# Substitutions in a nanobody against a DUF402 domain-containing protein

The surface covered by this nanobody combines hydrophobic strands, a loop rich in basic residues and an acidic helical region. It belongs to a DUF402 domain-containing protein from Bacilli. All structures and outcomes here are predicted by computation, and no binding has been measured.

Target sequence: MVTMKYGSRSDWKRILERRYIESFVEEKSFKGHLTLLQMLKVTEPLHVTYGNTSLCIVDDGYYWMQYFPEKGHYSVTTMLDSEGHIIQWYIDICLRVGYNPDKGPWLDDLILDIVVLPDGQLIELDVDEFMIAKSENLLSESEVELATHEFNRLIEEISQQRFSLLTETARHFEELKKKLTSS

Starting nanobody: DVQLVESGGGLVNPGGSLRLSCAASGRSSSSSDMGWFRQAPGKEREFVVAIDWNGVKIDAVSLEGRFTISRDNAKNTVYLQINSLRPEDTAVYYCASLTHFPDFDDSLDEDVDYWGQGTLVTVSS

Computed backbone of the complex, before any changes:
Amino acid sequence: MVTMKYGSRSDWKRILERRYIESFVEEKSFKGHLTLLQMLKVTEPLHVTYGNTSLCIVDDGYYWMQYFPEKGHYSVTTMLDSEGHIIQWYIDICLRVGYNPDKGPWLDDLILDIVVLPDGQLIELDVDEFMIAKSENLLSESEVELATHEFNRLIEEISQQRFSLLTETARHFEELKKKLTSS
Amino acid sequence: DVQLVESGGGLVNPGGSLRLSCAASGRSSSSSDMGWFRQAPGKEREFVVAIDWNGVKIDAVSLEGRFTISRDNAKNTVYLQINSLRPEDTAVYYCASLTHFPDFDDSLDEDVDYWGQGTLVTVSS
Repeated sequence: MVTMKYGSRSDWKRILERRYIESFVEEKSFKGHLTLLQMLKVTEPLHVTYGNTSLCIVDDGYYWMQYFPEKGHYSVTTMLDSEGHIIQWYIDICLRVGYNPDKGPWLDDLILDIVVLPDGQLIELDVDEFMIAKSENLLSESEVELATHEFNRLIEEISQQRFSLLTETARHFEELKKKLTSS
Repeated sequence: DVQLVESGGGLVNPGGSLRLSCAASGRSSSSSDMGWFRQAPGKEREFVVAIDWNGVKIDAVSLEGRFTISRDNAKNTVYLQINSLRPEDTAVYYCASLTHFPDFDDSLDEDVDYWGQGTLVTVSS
């Protein structure tokens, strides 16, 4: 079972006022859609807690910048505070990405997720849920193989500090932020 | 099937505390992620907090840290500690098992596999 997720978050009730821009990027490190969502006003902040680390990932003025690569089976959401400081990178493992003319780029989520913190800590999410979905035949054999392969590949690259997309985040953010405020 | 049995609701004075419990039974393999929702009179059901098997949590900060989720995996039980209760916390509190950990979306109801019956918390005015 796959769930479609859109970079626009257009039906996300928590966001009361927003700005949103899409860009298509063609660089050595990344080719695909790149979205920037600015949450000007939200109903309430949202926190995530990993062990002893608690992070506010949604609040007034926060940004979510999301990468939708044309190749590969992942999508990266960079979550930034109102001053542009990176809070975390959230990586969805997905079957594919696509594009909707009205709602923008999207992904088919395959359960497994990876979180990278600015200090380099790597956190694996939903591994137990993925194994349950596999054991209950909620994912096809090819979907299980694809997700497992991509998950393990990304963990290895991130652990070796070789996932170069993460090093380009600040530059991409500043470029999209300029387009967002000039439009 | 999973059955979720909530307990610990009741009437409490402002500033008081309650601890809600949710015991899961049945096919517990799908109960690795658990959450609490609430529905105040005349309002839509809203997300409060979720926890995965490993203790990763997500919560609504407007609750000012007054709501703390925890779990005892040996007992297959999830708890919600509610401190410094206010009249606006009056609601039916629902335990839920999740199909996967939320991706921070208001549409969390789509991720709910099983709902509990709910337990009423009333904070006197």

Numbering is sequential along each chain and follows no antibody scheme. Initially, the binder's CDR2 region pairs backbone to backbone with target H47 and T49. In CDR3, F104 rests against target L46, V48, I57, W64, M79 and Y90, while neighbouring aspartates reach target K5, W12 and R14. CDR1 faces target E129 and E136. Every substitution is made in the binder, on the best design so far, called the working design.

## 1. S107→N

With S107→N, the predicted association with the target seems to improve. This CDR3 serine has no stable contact, whereas asparagine just reaches target D11 and K13. Its longer polar side chain may suit that loop, although the contact is faint. The substitution is kept.

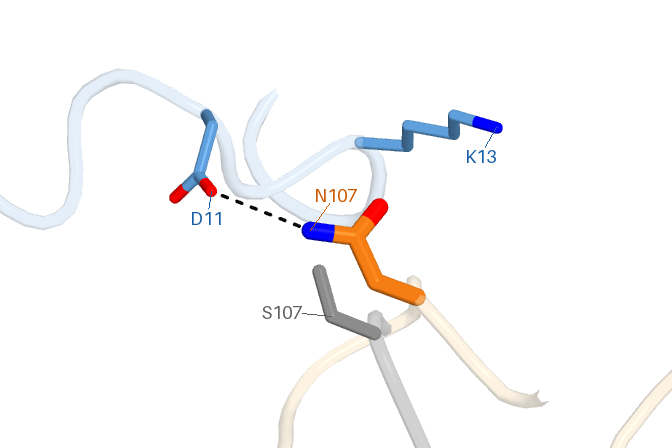
S107→N beside target D11 and K13, with the old side chain in gray, the new in orange and target residues in blue. Only one of the repeated predictions is pictured each time, with dashes for its possible hydrogen bonds; a bond that most other predictions lack is treated as absent in the text.

## 2. H100→N

The modelled grip of the H100→N variant neither tightens nor loosens. In CDR3, histidine's marginal contact with target E129 gives way to an equally marginal one with target M1, so little appears to be traded. Histidine stays.

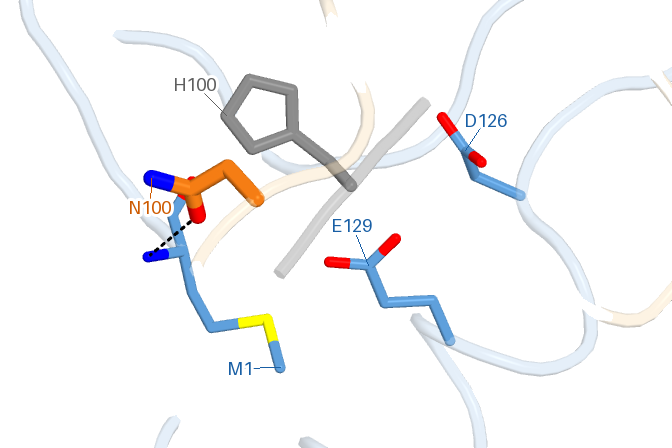
H100→N with target M1, D126 and E129.

## 3. S32→Y and D105→T

Between the working design and the S32→Y, D105→T variant, neither is predicted to bind better. In CDR1, tyrosine loses serine's packing on target E129. In CDR3, threonine still lies against target W12 and removes a negative charge near target D11. Loss and relief may cancel, and neither substitution is adopted.

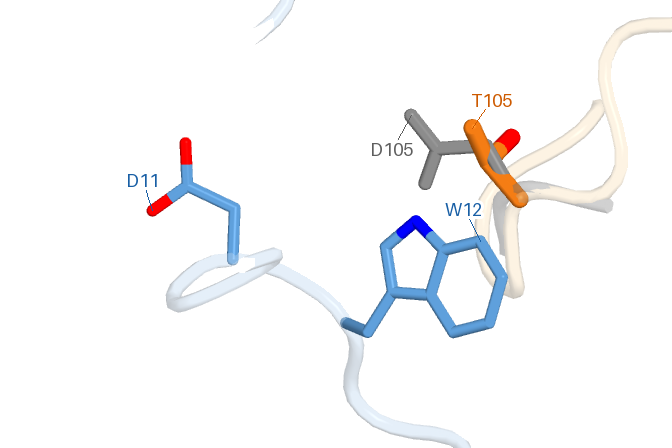
D105→T with target D11 and W12.

## 4. S32→A and F101→Y

The computed verdict on S32→A with F101→Y is reduced binding. Alanine gives up the packing on target E129, and CDR3 position 101 loses its backbone hydrogen bond to target D126. Either loss could be responsible, and both substitutions are dropped.

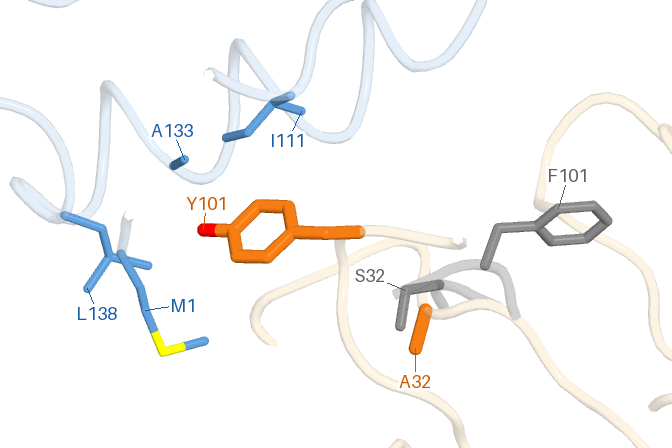
F101→Y and S32→A, with the old binder laid onto the new pose, and target M1, I111, A133 and L138.

## 5. K57→I

For K57→I, the prediction is enhanced affinity. This CDR2 position keeps its backbone hydrogen bond with target T49, though lysine's packing there disappears, and binder D105 gains a backbone hydrogen bond to target W12. Isoleucine is β-branched and favors extended conformations, so it may steady the strand pairing. It joins the working design.

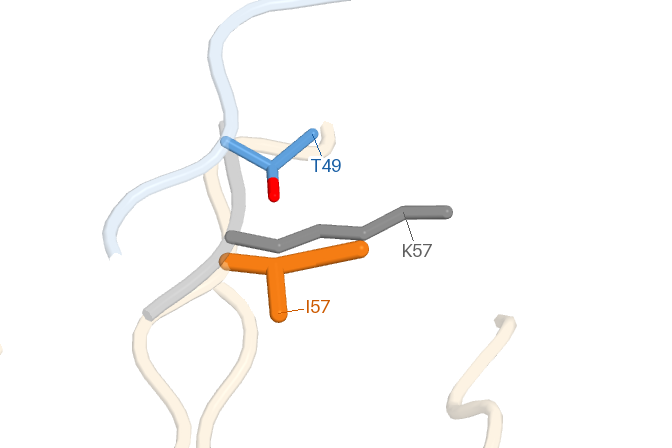
K57→I with target T49.

## 6. S29→L and N107→Y

The S29→L, N107→Y variant is expected to bind far more weakly than the working design. By now, N107 hydrogen-bonds to the backbone of target D11 and K13 and packs against W12 and K13. Tyrosine retains none of this, and binder D105 loses its salt bridge to target R9. In CDR1, leucine forfeits only a faint contact with target E136. The bulky ring is the likelier cause, though it is not tested alone. Both are discarded.

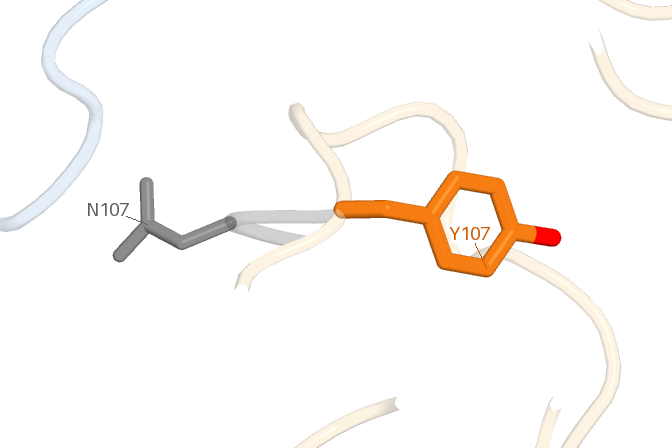
N107→Y, with the old binder laid onto the new pose and no target residue close enough to draw.

## 7. H100→G

With H100→G, the modelled association seems to deteriorate. Histidine packs on target E129 in the current working design, while glycine hardly reaches it. Since asparagine was tolerated earlier, the cost may come from having no side chain, or from a more flexible CDR3. Histidine is retained.

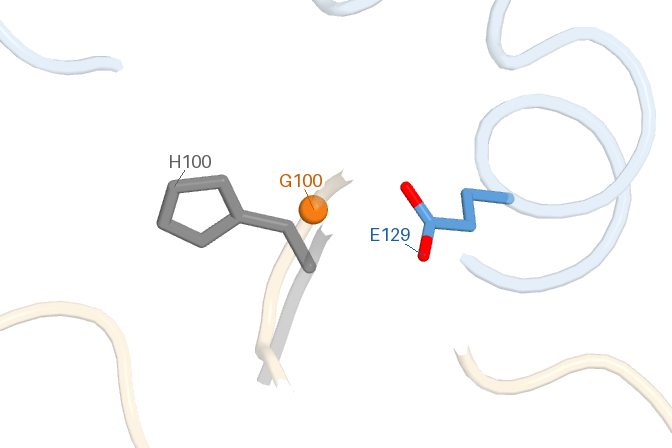
H100→G with target E129.

## 8. F104→Y

The predicted grip of the F104→Y variant is essentially unchanged. Both rings pack against target V48, I57, W64, M79 and Y90, and the hydroxyl adds a hydrogen bond to target Y50. That bond may merely repay the cost of burying a polar group. Phenylalanine remains.

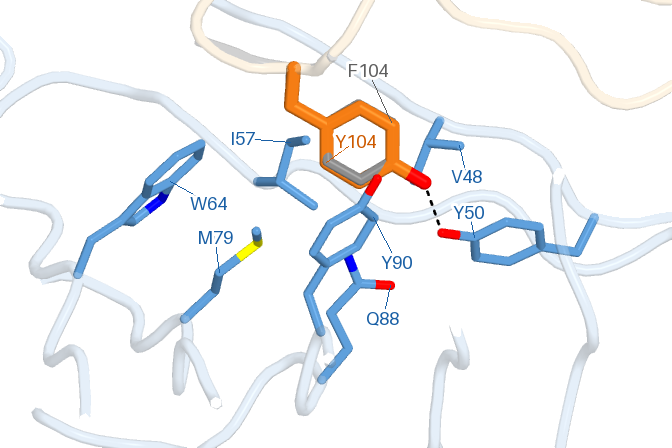
F104→Y among target V48, Y50, I57, W64, M79, Q88 and Y90.

## 9. S30→F and F104→V

Comparing the S30→F, F104→V variant with the working design, the prediction favors the working design. Valine still contacts target V48, I57 and Y90 but no longer W64 or M79. At CDR1 position 30, faint contacts with target I132 and E136 shrink to I132 alone. An underfilled hydrophobic pocket is a plausible explanation, although the two effects are not separated. Neither substitution is kept.

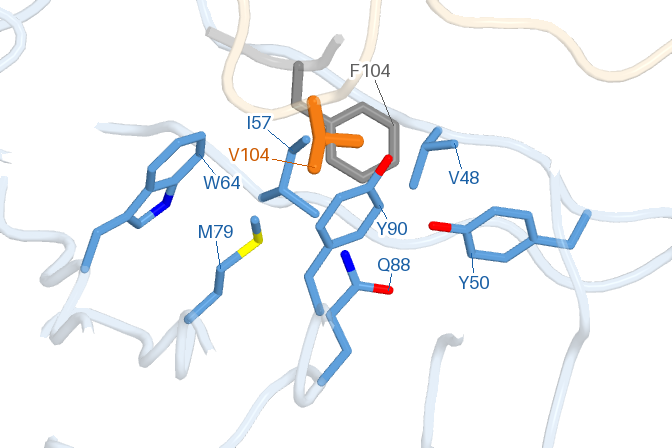
F104→V among target V48, Y50, I57, W64, M79, Q88 and Y90.

## 10. V56→F and F101→I

The computed verdict on V56→F with F101→I is greatly reduced binding. In the working design, V56 of CDR2 rests on target Y50 and the F101 backbone hydrogen-bonds to target E129. The variant cannot be placed reliably on the target, so there are no new contacts to explain the result. Both are rejected.

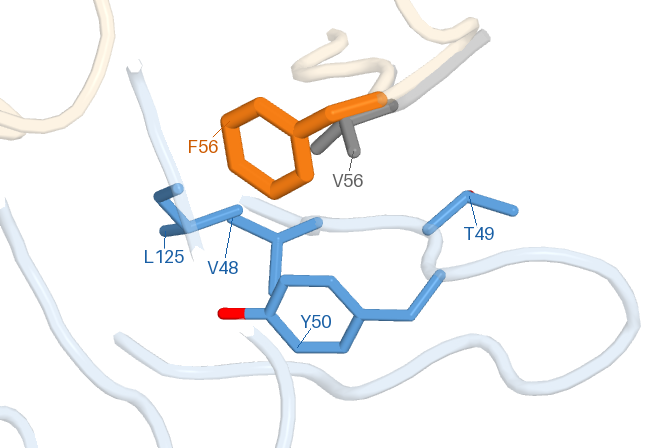
V56→F with target V48, T49, Y50 and L125.

## 11. H100→G and D105→S

Together, H100→G and D105→S are predicted to lower affinity. Glycine again loosens the contact with target E129. Aspartate forms a salt bridge with target R9, packs on R9, W12 and W64, and makes a backbone hydrogen bond to W12, whereas serine only grazes W12. Because H100→G is unfavorable alone, serine's share is uncertain. The pair is dropped.

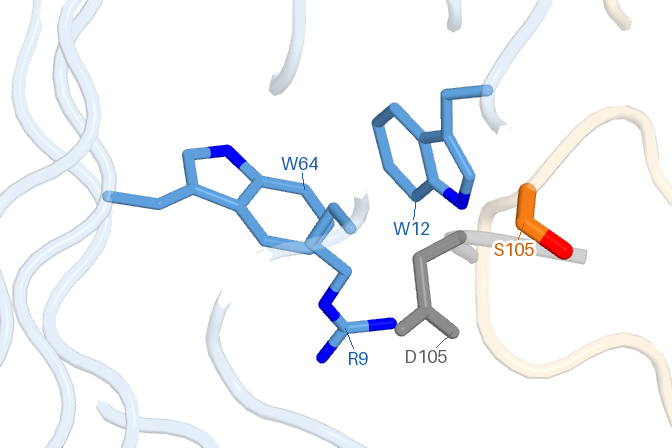
D105→S with target R9, W12 and W64.

## 12. S30→G

For the S30→G variant, modelled binding is on par with that of the working design. Glycine loses serine's slight contacts with target I132 and E136, which apparently contribute little. Serine stays.

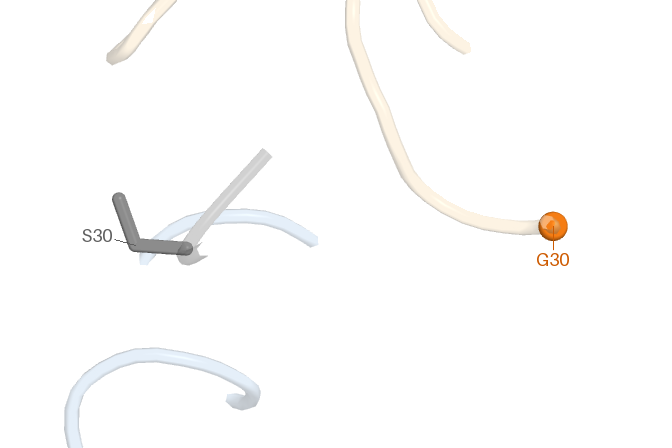
S30→G, with the old binder laid onto the new pose and no target residue near enough to draw.

## 13. D111→K

With D111→K, the predicted association seems to improve. Neither side chain makes a lasting contact with the target, so the contacts do not explain the gain. Reversing a charge might ease repulsion within the very acidic CDR3, but this is conjecture. Lysine is carried forward.

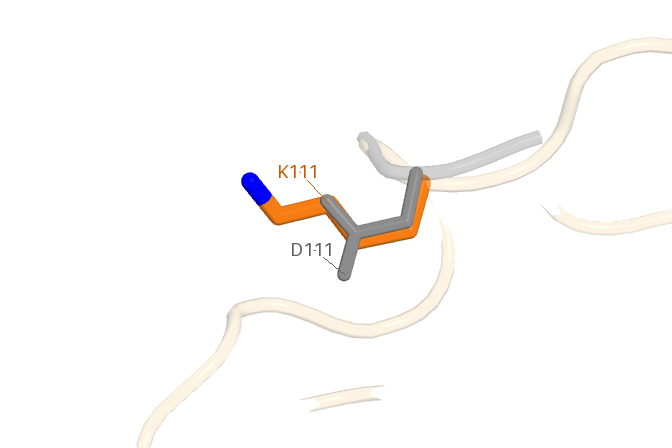
D111→K, with no target residue close enough to draw.

## 14. S28→N

The computed grip of the S28→N variant holds steady. This CDR1 position does not engage the target with either small polar residue, and the working design is unchanged.

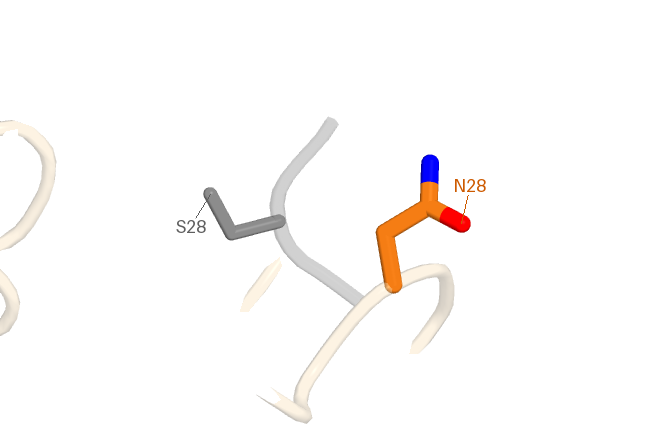
S28→N, with the old binder laid onto the new pose and no target residue within drawing range.

## 15. D33→T and N54→R

Of the D33→T, N54→R variant and the working design, neither is the better predicted binder. Threonine removes a CDR1 negative charge near target E129 and touches that residue lightly. In CDR2, arginine exchanges asparagine's hydrogen bond to target D128 for one to the backbone of target E124. The changes may offset each other, and neither is adopted.

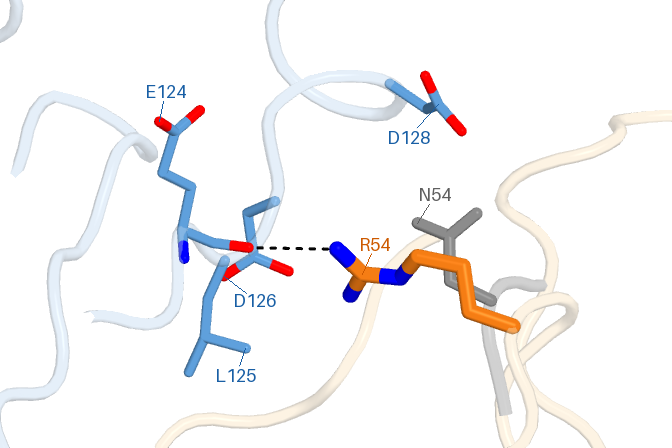
N54→R with target E124, L125, D126 and D128.

## 16. F101→H and D105→G

The modelled verdict on F101→H with D105→G is unchanged binding. Histidine loses the backbone hydrogen bond to target E129 and only brushes D126 and E129. Glycine barely reaches target R9, W12 and W64, giving up aspartate's salt bridge. New salt bridges, from binder D103 to target R9 and binder D109 to target K13, may compensate. The working design stands.

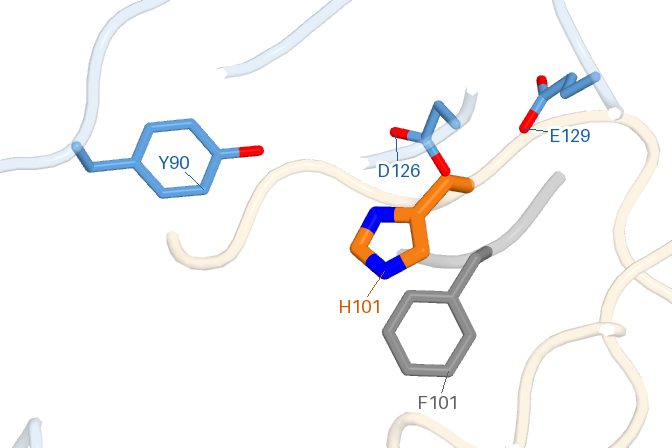
F101→H with target Y90, D126 and E129.

## 17. S32→T and I58→L

The pair S32→T and I58→L is predicted to enhance affinity. Position 32 has no stable contact before or after, and leucine in CDR2 packs on target L46 as isoleucine does. A subtler improvement in fit is possible, but the contacts neither explain the gain nor assign it. Both are kept.

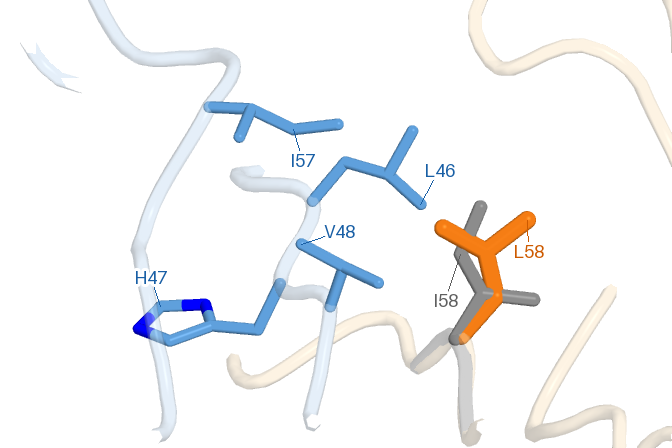
I58→L with target L46, H47, V48 and I57.

## 18. S28→N and D33→G

The S28→N, D33→G variant is expected to bind more strongly than the working design. Position 28 still makes no contact, while glycine removes the negative charge near target E129. Binder T32 now packs on E129 and binder L58 reaches target V48, although F104 loses target W64. The earlier neutrality of S28→N points toward D33→G, albeit on a different background. Since threonine at 33 brought no gain alongside N54→R, glycine's size or flexibility may matter as well as charge. Both are kept.

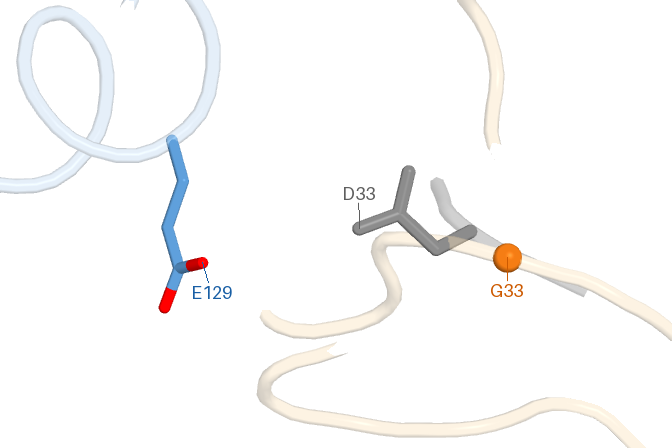
D33→G with target E129.

## The final design

The best design overall carries S28→N, S32→T, D33→G, K57→I, I58→L, S107→N and D111→K. It is predicted to bind far better than the starting nanobody, with a confidently modelled interface.

Final nanobody: DVQLVESGGGLVNPGGSLRLSCAASGRNSSSTGMGWFRQAPGKEREFVVAIDWNGVILDAVSLEGRFTISRDNAKNTVYLQINSLRPEDTAVYYCASLTHFPDFDDNLDEKVDYWGQGTLVTVSS

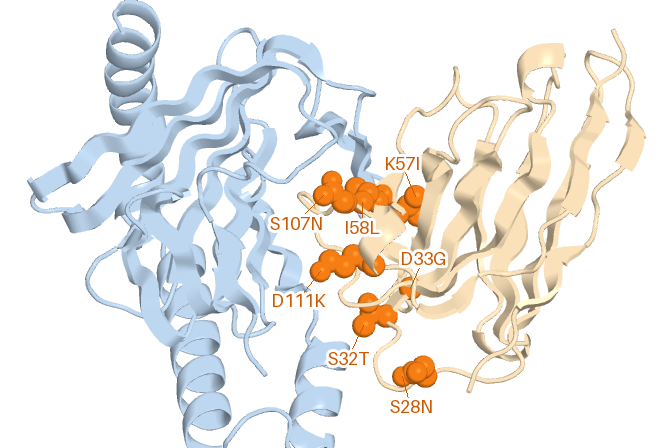
The final complex, with the target in pale blue, the binder in pale orange and side chains that differ from the start as orange spheres.

## What the target wants from a binder

On the target's strands, the predictions favor backbone pairing of binder positions 57 and 59 with target T49 and H47, supported by aliphatic side chains: valine at 56, isoleucine at 57 and leucine at 58. Binder position 104 is best served by an aromatic ring, phenylalanine or tyrosine, against target V48, I57 and Y90.

Around the basic loop, they favor asparagine at binder position 107, bonded to the backbone of target D11 and K13. Binder D103, D105 and E110 pair with target K5, R9 and K13, respectively, although D105 appears replaceable in some combinations. Lysine is preferred to aspartate at 111, without touching the target.

Near the acidic helices, they favor polar partners, with binder S29, N54 and H100 hydrogen-bonding to target E136, D128 and E129, and glycine in place of aspartate at 33. Glycine at 100 is to be avoided. Valine at 104, tyrosine at 107, phenylalanine at 56 and tyrosine or isoleucine at 101 also warrant caution, though each appears only in a pair predicted to weaken binding.